# Binder side chains on a GntR-family regulator: questions and answers

Q: What is the target?

A: It is a GntR family transcriptional regulator from Desulfuromonadaceae; the chain shown may be one domain of it. Proteins of this family are bacterial regulators that bind DNA.

Target sequence: MPDQSLEYKVYQQIKDMMLNFDIVPGQRIVITELAEKLGVSRTPVKMALIMLSKEGFVDYAPRQSCYTIHQYSKEELDSLHDFRVLLELGALPKSIENLTPAKMKELEKKAQDFKRAGDIDKRELRFMLDLSFHSCFVDLAGSPYLSEAYREVYQRFFMRRRISNFFGDRYTHAFAEHEEILEAFRQRDAERAKRAICTHAAATKEFVDSIYF

Q: What does the starting design look like, and how does it sit?

A: It is a minibinder of 94 residues, mostly helical.

Starting binder sequence: SISKEDIKKLVKEFKKLAKSILKEDPDMTKEQVHMMLLYKLDAGLENKLAPLYKEYLKLKKEDKEEAKKLGDENKAKVYESLEIIKIVKDGLED

Structure prediction before any mutation:
Amino acid sequence: MPDQSLEYKVYQQIKDMMLNFDIVPGQRIVITELAEKLGVSRTPVKMALIMLSKEGFVDYAPRQSCYTIHQYSKEELDSLHDFRVLLELGALPKSIENLTPAKMKELEKKAQDFKRAGDIDKRELRFMLDLSFHSCFVDLAGSPYLSEAYREVYQRFFMRRRISNFFGDRYTHAFAEHEEILEAFRQRDAERAKRAICTHAAATKEFVDSIYF
Amino acid sequence: SISKEDIKKLVKEFKKLAKSILKEDPDMTKEQVHMMLLYKLDAGLENKLAPLYKEYLKLKKEDKEEAKKLGDENKAKVYESLEIIKIVKDGLED
């Protein structure tokens, strides 16, 4: 099995709690309460928080000697969103050039997996499957540096952004938006793919802004 | 469907909680505390919606027409939840 240190296990548990909004952006972490909830001592919790802090998921407040869940400003969220889109658009020419029938089938499967996640009551799975779809066409560009940057930006974006919608039209519209991206790839039409990606990104941003800003 | 009295009580409770948090953590801005509380409200409303979503998924496999009807009813509850978030946000700002 991969690294099974207690602090790594706790690190993963805390990330799951963030994704599910069991702990929310801005929330102060009470280490004793968290340790009790997880059934562990305080030391592995502190170690996990140090790891999360290095990755930018939590902030340490020296004056208060405590950790808080990182809370993005609107400007920061806009910047993450813009950079995510920039990376996707930058990948397009090479991704379409490198597209094979096998890779097209994989891309279609990942979009279908995201659509089927509406049948599963787990928000974190839906975001993982969305990432899997987007990174599938980004990875097709064949640049390890691009792929790594994309996953890092996407992870920061989704671990700190929430769209609370079990039945909203937004999730259903995302299916259609993904299908438009797929169709552009089927046709190897980079300009259509660019428009589809930009439309999808704008719709997501508009929806999130309408809730929180 | 949500009474004006219940909304007023909710806003009052959130204002009280915001003041308590600001007193306990003076380094947080009022805006930061308010946004944190809105995230918590969102999570609480989602927890109430989760059983309805499970019911919809189950029905969707059995009876598409009835599932569509339930889905439309659940959409209304989602929009109501979003409106509650907006009302609390506006109430916290004043």
């Amino acid at each position: 099995m991969p690294d099974q240190s207690l602090e790594y296990k706790v690190y993963q548990q805390i990330k799951d709690m963030m994704l599910n909004f069991d702990i929310v952006p801005g929330q102060r972490i009470v280490i004793t309460e968290l340790a009790e909830k997880l059934g562990v001592s305080r030391t592995p919790v502190k170690m996990a928080l140090i790891m999360l802090s290095k990755e930018g998921f939590v902030d340490y407040a020296p004056r208060q000697s405590c950790y808080t869940i990182h809370q993005y400003s609107k400007e920061e969220l806009d910047s993450l969103h813009d950079f995510r889109v920039l990376l996707e658009l930058g990948a397009l020419p090479k991704s379409i050039e490198n597209l094979t029938p096998a890779k097209m089938k994989e891309l279609e499967k990942k979009a279908q997996d995201f659509k089927r996640a509406g049948d599963i009551d787990k928000r974190e799975l839906r975001f993982m499957l969305d990432l899997s779809f987007h990174s599938c066409f980004v990875d097709l560009a064949g640049s390890p540096y691009l792929s790594e940057a994309y996953r890092e930006v996407y992870q920061r974006f989704f671990m700190r952004r929430r769209i609370s919608n079990f039945f909203g039209d937004r999730y259903t519209h995302a299916f259609a938006e993904h299908e438009e991206i797929l169709e552009a790839f089927r046709q190897r039409d980079a300009e259509r793919a660019k428009r589809a990606i930009c439309t999808h990104a704008a719709a997501t941003k508009e929806f999130v802004d309408s809730i929180y800003f | 469907s949500i009474s004006k009295e219940d909304i007023k009580k909710l806003v009052k409770e959130f204002k009280k909680l915001a003041k308590s948090i600001l007193k306990e953590d003076p380094d947080m801005t009022k805006e930061q505390v308010h946004m944190m509380l809105l995230y918590k409200l969102d999570a609480g409303l989602e927890n109430k919606l989760a059983p309805l979503y499970k019911e919809y998924l189950k029905l969707k496999k059995e009876d598409k027409e009835e599932a569509k009807k339930l889905g439309d009813e659940n959409k209304a509850k989602v929009y109501e939840s979003l409106e509650i978030i907006k009302i609390v946000k506006d109430g916290l700002e004043d």

Its second helix carries most of the interface. Near the start of that helix, binder M35, M36 and Y39 lie by target G26, Q27, V24, P25, F21 and Y212. Further along, E46 forms salt bridges with target R123 and R162, and Y53 hydrogen-bonds to the backbone of target G118. The third helix adds K75 and Y79, which both engage target D169, and L82, which rests on target I211. In the loop before helix 2, D27 pairs with target R63.

Q: How far can these statements be trusted?

A: Structures and outcomes alike are computed by a prediction model, and no experiment has confirmed any of them.

## 1. M28R and A50D

Q: M28, in the loop before helix 2, makes only marginal contact with target G26. A50, on helix 2, has no steady partner. What happens with M28R and A50D together?

A: This variant is expected to be a stronger binder, so both changes are carried forward. R28 hydrogen-bonds to the backbone of target G26, although it also sits near the like-charged target R28. D50 forms a salt bridge with target K122. The binder also settles into a shifted position, where M35 reaches target F213. The new polar partners probably help, but the two changes are not separated.

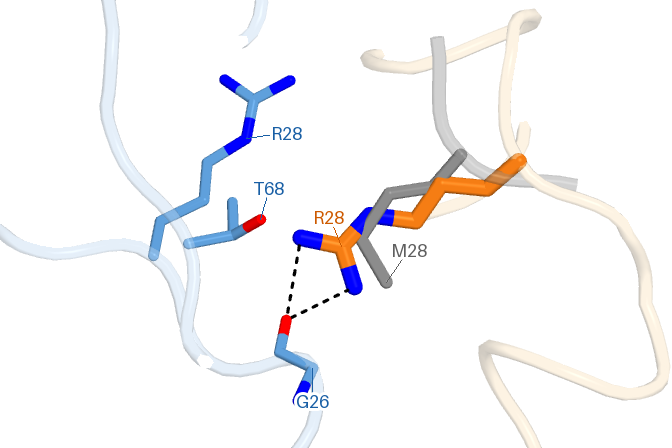
M28R in close-up, with the old side chain gray, the new one orange and target G26, R28 and T68 blue. Throughout, dashed lines are the polar contacts of just the one model drawn; only those that persist from model to model count as bonds in the text.

## 2. D27E, D72V and L82Y

Q: D27 holds its salt bridge with target R63, D72 on helix 3 touches nothing steadily, and L82 on helix 3 rests on target F167 and I211. How does the variant with D27E, D72V and L82Y fare?

A: It is predicted to bind far worse, and the running best stays. The model does not place this variant with confidence, so there are no new contacts to read. Nothing here shows which of the three changes is responsible.

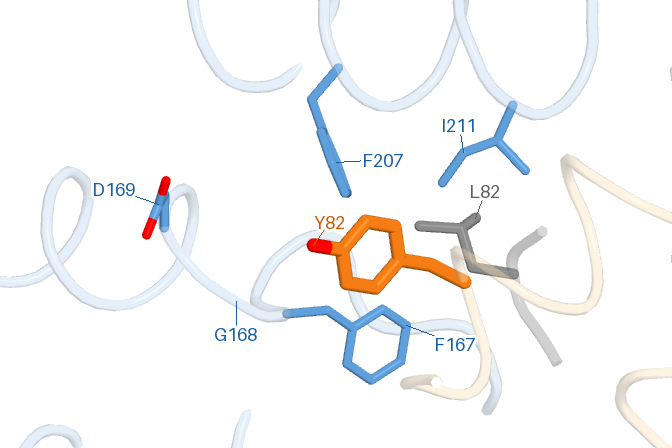
L82Y in close-up, with target F167, G168, D169, F207 and I211.

## 3. Q32N, Y39F and L59K

Q: All three sit on helix 2. Q32 uses its backbone to hydrogen-bond with target Q71, Y39 lies against target F21, V24, P25, R160 and Y212, and L59 has no steady contact. What do Q32N, Y39F and L59K do?

A: Predicted binding is essentially unchanged, and none of the changes is kept. N32 retains the backbone hydrogen bond, and K59 still touches nothing steadily. F39 keeps target F21, V24, P25 and Y212, exchanging R160 for Q71. Y39 had shown no hydrogen bond through its hydroxyl, which may be why the ring alone suffices.

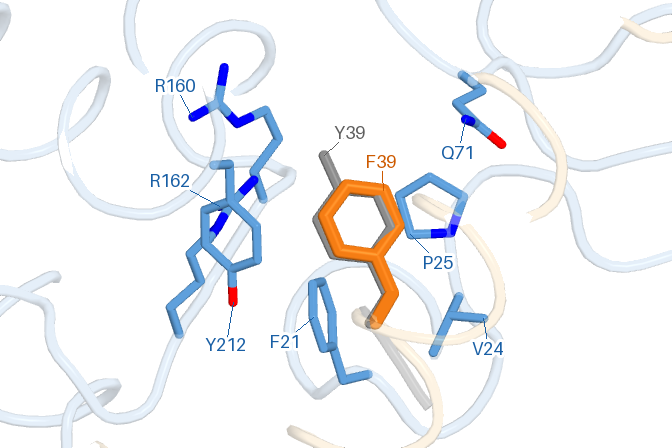
Y39F in close-up, with target F21, V24, P25, Q71, R160, R162 and Y212.

## 4. Y56F and Y79L

Q: Y56 on helix 2 touches target I120. Y79 on helix 3 hydrogen-bonded to target D169 in the starting design, but in the running best it only rests on target G168. What follows from Y56F and Y79L?

A: The calculation sees no real difference, so the running best stands. F56 now lies by target D119 and D121, and L79 by target F167. Neither tyrosine was hydrogen-bonding in the running best, so the lost hydroxyls probably cost little.

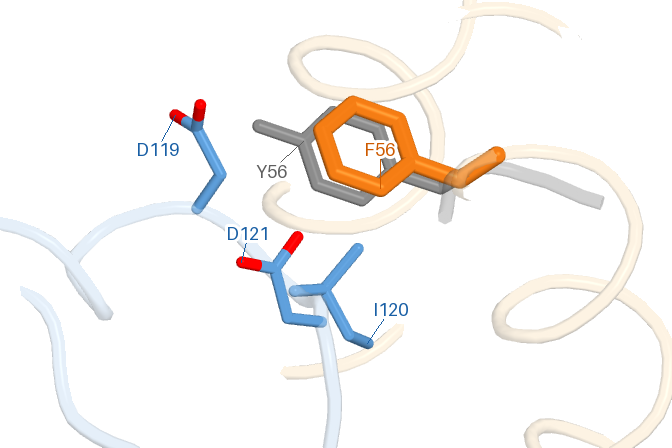
Y56F in close-up, with target D119, I120 and D121.

## 5. M36F, D42V and L82I

Q: On helix 2, M36 rests on target G26, while D42 touches target I163 and hydrogen-bonds to target Y212. On helix 3, L82 covers target F167 and I211. What is the effect of M36F, D42V and L82I?

A: Predicted binding is stronger, and all three changes join the running best. F36 covers target V24, G26 and Q27; V42 sits against target F21 and Y212; I82 meets target F166 and I211. E46 gains hydrogen bonds to the backbone of target S164 and N165. A likely contributor is the swap of a charged side chain for a nonpolar one beside F21 and Y212, though the three changes arrive together.

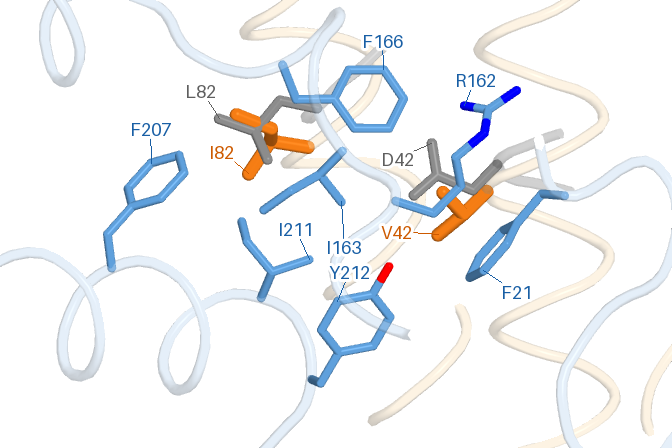
D42V and L82I in close-up, with target F21, R162, I163, F166, F207, I211 and Y212.

## 6. M35L

Q: M35, near the start of helix 2, lies against target Y212 in the running best. What does M35L do on its own?

A: It is favored by the calculation and is carried forward. L35 touches target Q71, Y212 and F213, while D25 loses a hydrogen bond to target Q64. As the only change, M35L earns the credit; the likely reason is the wider nonpolar contact.

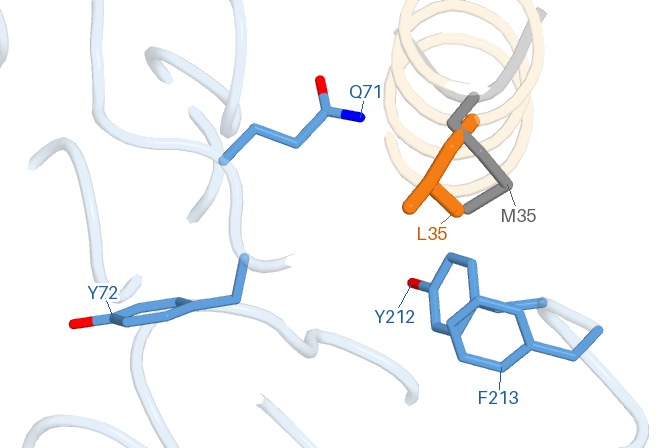
M35L in close-up, with target Q71, Y72, Y212 and F213.

## 7. K89I

Q: K89, on helix 3, hydrogen-bonds to the backbone of target S210 and rests on target F213. What if it becomes isoleucine, K89I?

A: The variant is predicted to bind much worse, so K89 remains. I89 lies against target Y212 instead, and D50 loses its salt bridge with target R162. Isoleucine cannot make the lysine's hydrogen bond, which probably explains part of the drop.

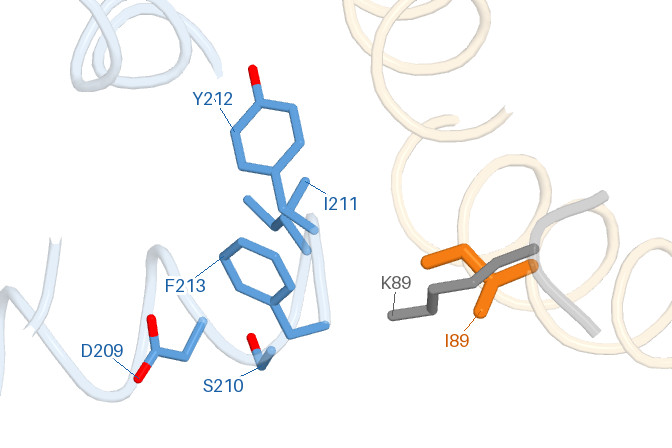
K89I in close-up, with target D209, S210, I211, Y212 and F213.

## 8. E24D

Q: E24 lies on helix 1, at the fringe of the interface, with only a marginal approach to target R28. Does shortening it by E24D matter?

A: Predicted binding is about the same, and the running best is kept. D24 has no steady contact with the target, while E46 picks up a salt bridge with target R123. With so little contact at the outset, position 24 probably has little to lose.

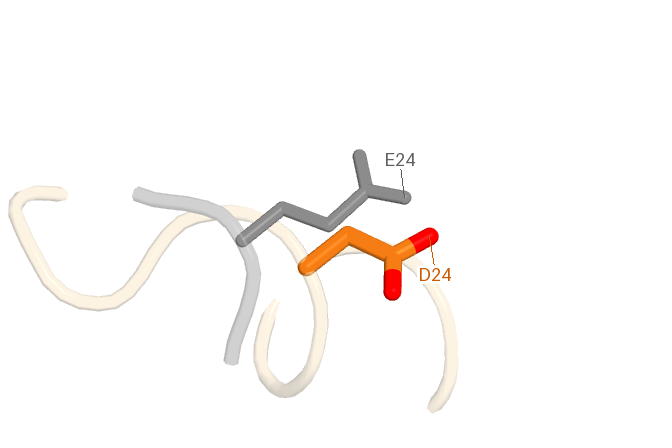
E24D in close-up, with no target residue near enough to be drawn.

## 9. L35H and E46W

Q: L35 touches target Q71, Y212 and F213. E46, in the middle of helix 2, lies among target R162, I163, N165 and F166 and hydrogen-bonds to N165 and to the backbone of S164 and N165. How does the variant with L35H and E46W compare?

A: It is expected to be a weaker binder, and neither change is kept. H35 hydrogen-bonds to the backbone of target Y212 and still rests on F213. W46 covers target R123, R162, N165 and F166 but makes no hydrogen bonds, and N47 and D50 both lose their links to target R162. Removing a negative charge beside arginines is a plausible cost, but L35H may share the blame.

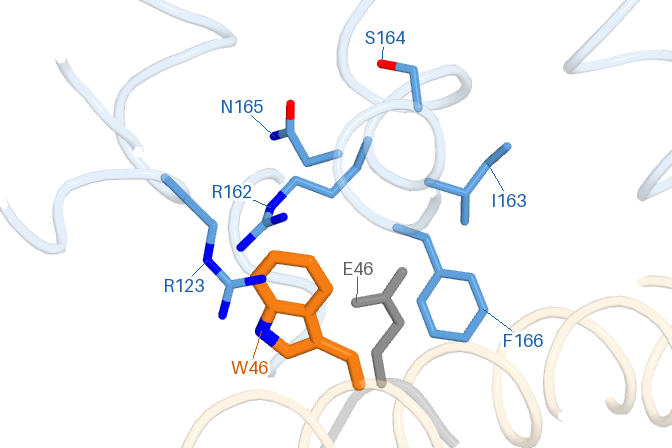
E46W in close-up, with target R123, R162, I163, S164, N165 and F166.

## 10. V42K

Q: V42, on helix 2, lies between target F166 and Y212. What does V42K, alone, do there?

A: It is strongly disfavored by the calculation, so V42 stays. K42 touches target I163, I211 and Y212, and K89 loses its hydrogen bond to the backbone of target S210. A positive charge is probably a poor fit for these largely nonpolar surroundings.

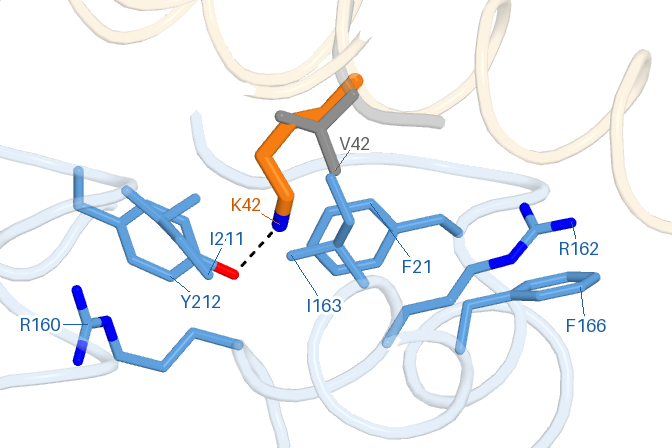
V42K in close-up, with target F21, R160, R162, I163, F166, I211 and Y212.

## 11. Y39L

Q: Y39 lies against target F21, V24, P25 and Y212. Can a leucine, Y39L, do the same job?

A: Predicted binding is weaker, and the running best keeps Y39. L39 reaches the same four target residues, so its own contacts do not explain the result; elsewhere, D50 loses its salt bridge with target R162. Loss of the aromatic ring is a possible reason, consistent with phenylalanine having been tolerated here.

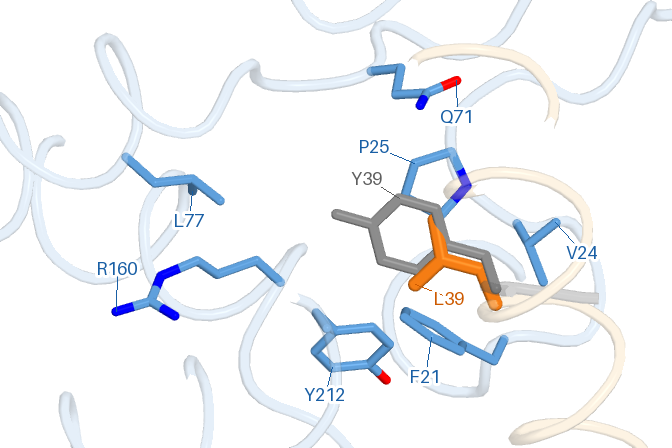
Y39L in close-up, with target F21, V24, P25, Q71, L77, R160 and Y212.

## 12. L38V

Q: L38, on helix 2, touches target Y212. What does the smaller side chain of L38V change?

A: Very little: predicted binding is unchanged within the resolution of the ranking, and L38 stays. V38 still meets target Y212, and K89 gains a hydrogen bond to the backbone of target I211. One nonpolar side chain probably substitutes adequately for another here.

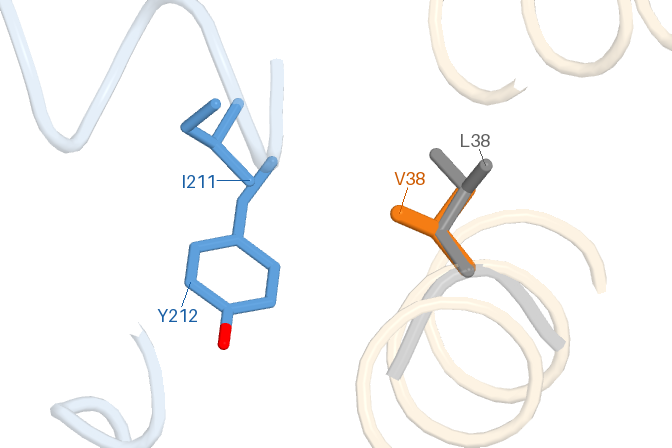
L38V in close-up, with target I211 and Y212.

## 13. F36L, V42D and E46D

Q: F36 covers target V24, G26 and Q27; V42 lies by target F166 and Y212; E46 holds its network around target R162 to F166. What happens with F36L, V42D and E46D in one variant?

A: Predicted binding is greatly reduced, and all three are dropped. The binder shifts. L36 keeps only target G26, while D42 and D46 each form a salt bridge with target R123, D46 also sitting near the like-charged D121. N47 loses its hydrogen bond to target R162, and D50 its salt bridges with R123 and R162. The new charge pairs apparently do not repay what is lost, but the changes cannot be ranked against each other.

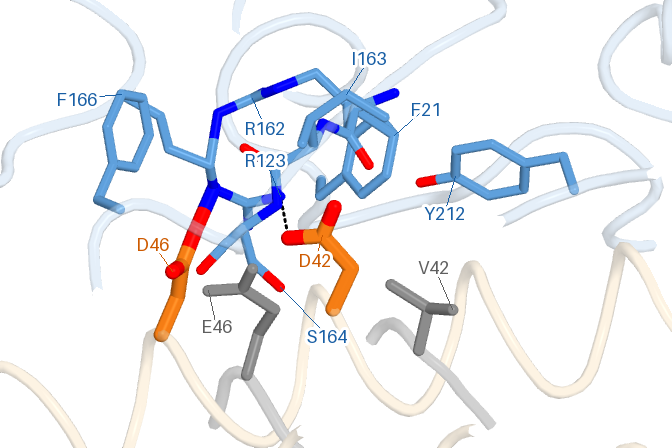
V42D and E46D in close-up, with target F21, R123, R162, I163, S164, F166 and Y212.

## 14. I82L

Q: I82, on helix 3, rests on target F166 and I211. What does I82L, returning this one position to leucine, do?

A: Predicted binding is unchanged, and I82 stays. L82 meets the same two target residues. The two side chains are similar in size and both nonpolar, so either probably serves. This also suggests that L82I added little to the earlier gain it shared with M36F and D42V.

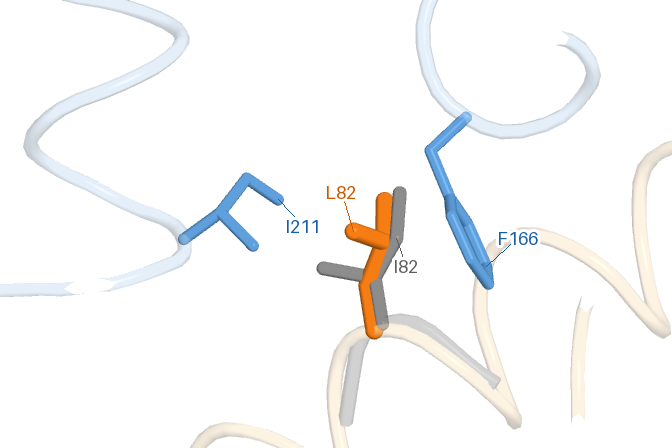
I82L in close-up, with target F166 and I211.

## 15. L35W and Y53W

Q: L35 touches target Q71, Y212 and F213. Y53, farther down helix 2, hydrogen-bonds to the backbone of target G118 and lies by D121. How do L35W and Y53W fare together?

A: The variant is predicted to bind far worse, so both original residues stay. W35 keeps target Y212 and F213 but not Q71. W53 lies by target D121 and R123 without the hydrogen bond to G118. Tryptophan's bulk may be hard to accommodate, though the pair leaves open at which position.

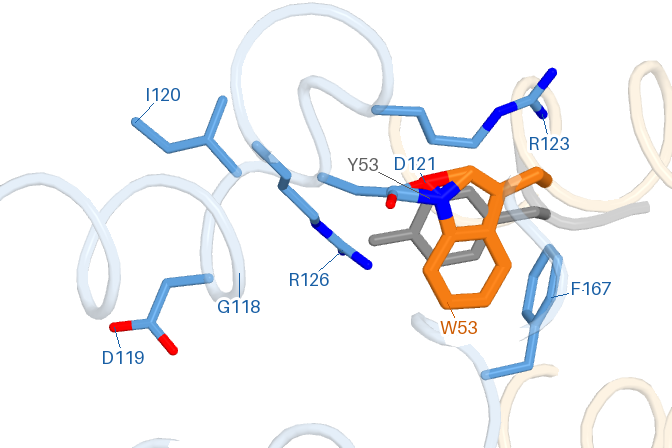
Y53W in close-up, with target G118, D119, I120, D121, R123, R126 and F167.

## 16. D27K, F36L and Y53H

Q: D27 forms a salt bridge with target R63, F36 covers target V24, G26 and Q27, and Y53 bonds to the backbone of target G118. What becomes of the design with D27K, F36L and Y53H?

A: It is predicted to bind about as well as the running best, which is retained. K27 now faces the like-charged target R63, L36 keeps G26 and Q27 but not V24, and H53 makes only slight contact with G118 and N165. The contacts alone would suggest a loss, so they do not explain this result; small effects may be cancelling.

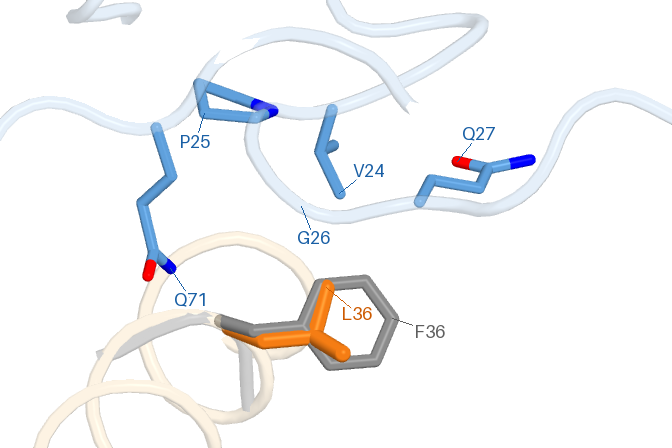
F36L in close-up, with target V24, P25, G26, Q27 and Q71.

## 17. R28D and L35W

Q: R28 hydrogen-bonds to the backbone of target G26, and L35 lies against target Q71, Y212 and F213. What do R28D and L35W do as a pair?

A: Predicted binding is much weaker, and the running best stands. The model gives no reliable placement, so new contacts cannot be described or used as an explanation. Whether R28D, L35W or both cause the drop is unresolved.

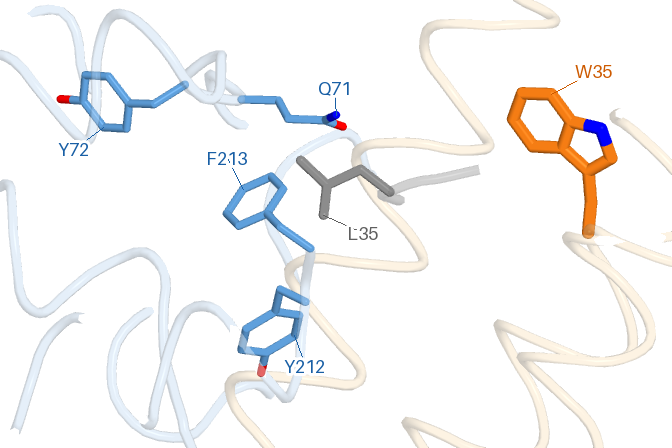
L35W in close-up, the variant laid onto the earlier design's pose, with target Q71, Y72, Y212 and F213.

## 18. F36M, Y39F and N47G

Q: F36 and Y39 cover the target's F21 to Q27 stretch, with Y39 also on Y212, and N47 hydrogen-bonds to target R162. What is the result of F36M, Y39F and N47G?

A: The variant is predicted to bind worse, and none of its changes is kept. M36 loses target V24, F39 keeps its partners and adds R160, and G47 has no steady contact. D50 also loses its salt bridge with target R162, while Y53 gains a hydrogen bond to R126. Glycine has no side chain to replace asparagine's hydrogen bond, a likely but unisolated cost.

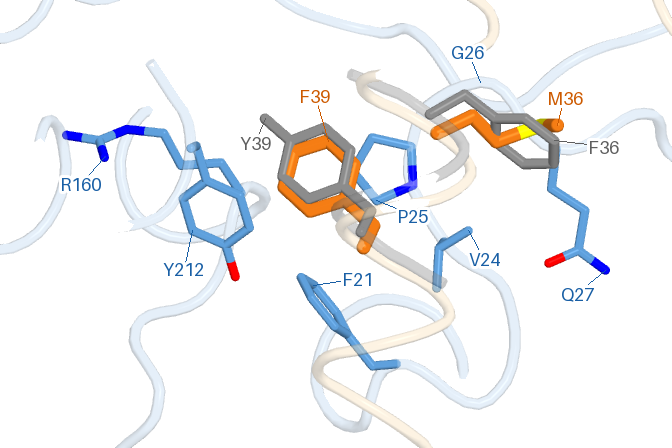
Y39F and F36M in close-up, with target F21, V24, P25, G26, Q27, R160 and Y212.

## The overall best and its lessons

Q: Which design comes out on top?

A: The best is the starting design plus M28R, A50D, M36F, D42V, L82I and M35L. It is predicted to bind far better than the start.

Final binder sequence: SISKEDIKKLVKEFKKLAKSILKEDPDRTKEQVHLFLLYKLVAGLENKLDPLYKEYLKLKKEDKEEAKKLGDENKAKVYESIEIIKIVKDGLED

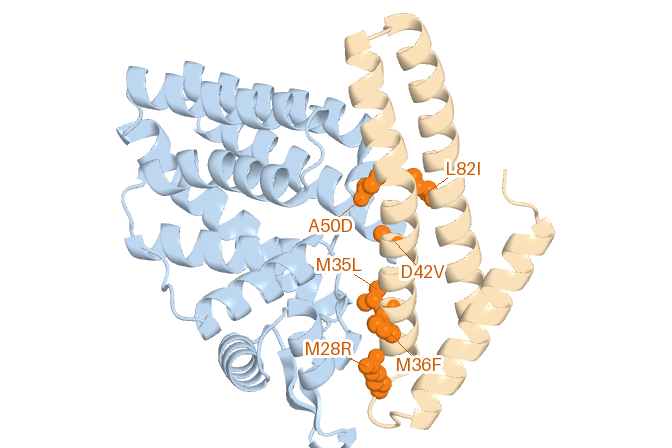
The whole final complex, with the target pale blue, the binder pale orange and the side chains that differ from the start shown as orange spheres.

Q: What does this target want from a binder?

A: The predictions favor a nonpolar helix 2 face against target F21, V24, F166, Y212 and F213. At position 35, leucine beats methionine on its own; histidine and tryptophan appear only in weaker combinations. At 39, an aromatic side chain looks best: leucine alone is weaker, while phenylalanine passes in one combination. At 42, valine suits the site and lysine alone is strongly disfavored; aspartate was present before one joint gain and returned in one joint loss. Position 36 is less settled, because phenylalanine came in with other changes and leucine was tolerated in one combination.

Q: Where do polar and charged side chains belong?

A: At position 89, lysine is favored for reaching the target's backbone near S210, and isoleucine alone is costly. Glutamate at 46 and aspartate at 50 suit the neighborhood of target R123 and R162, although neither has been tested by a single change. Arginine at 28 fits beside the backbone of G26, with the same caution.

Q: What is flexible, and what is best avoided?

A: Position 82 accepts leucine or isoleucine, 38 accepts leucine or valine, and 24 tolerates a shorter acid. The predictions advise against a lysine at 42 or an isoleucine at 89. They also urge caution with tryptophan at 35 and with glycine at 47, whose effects were never isolated.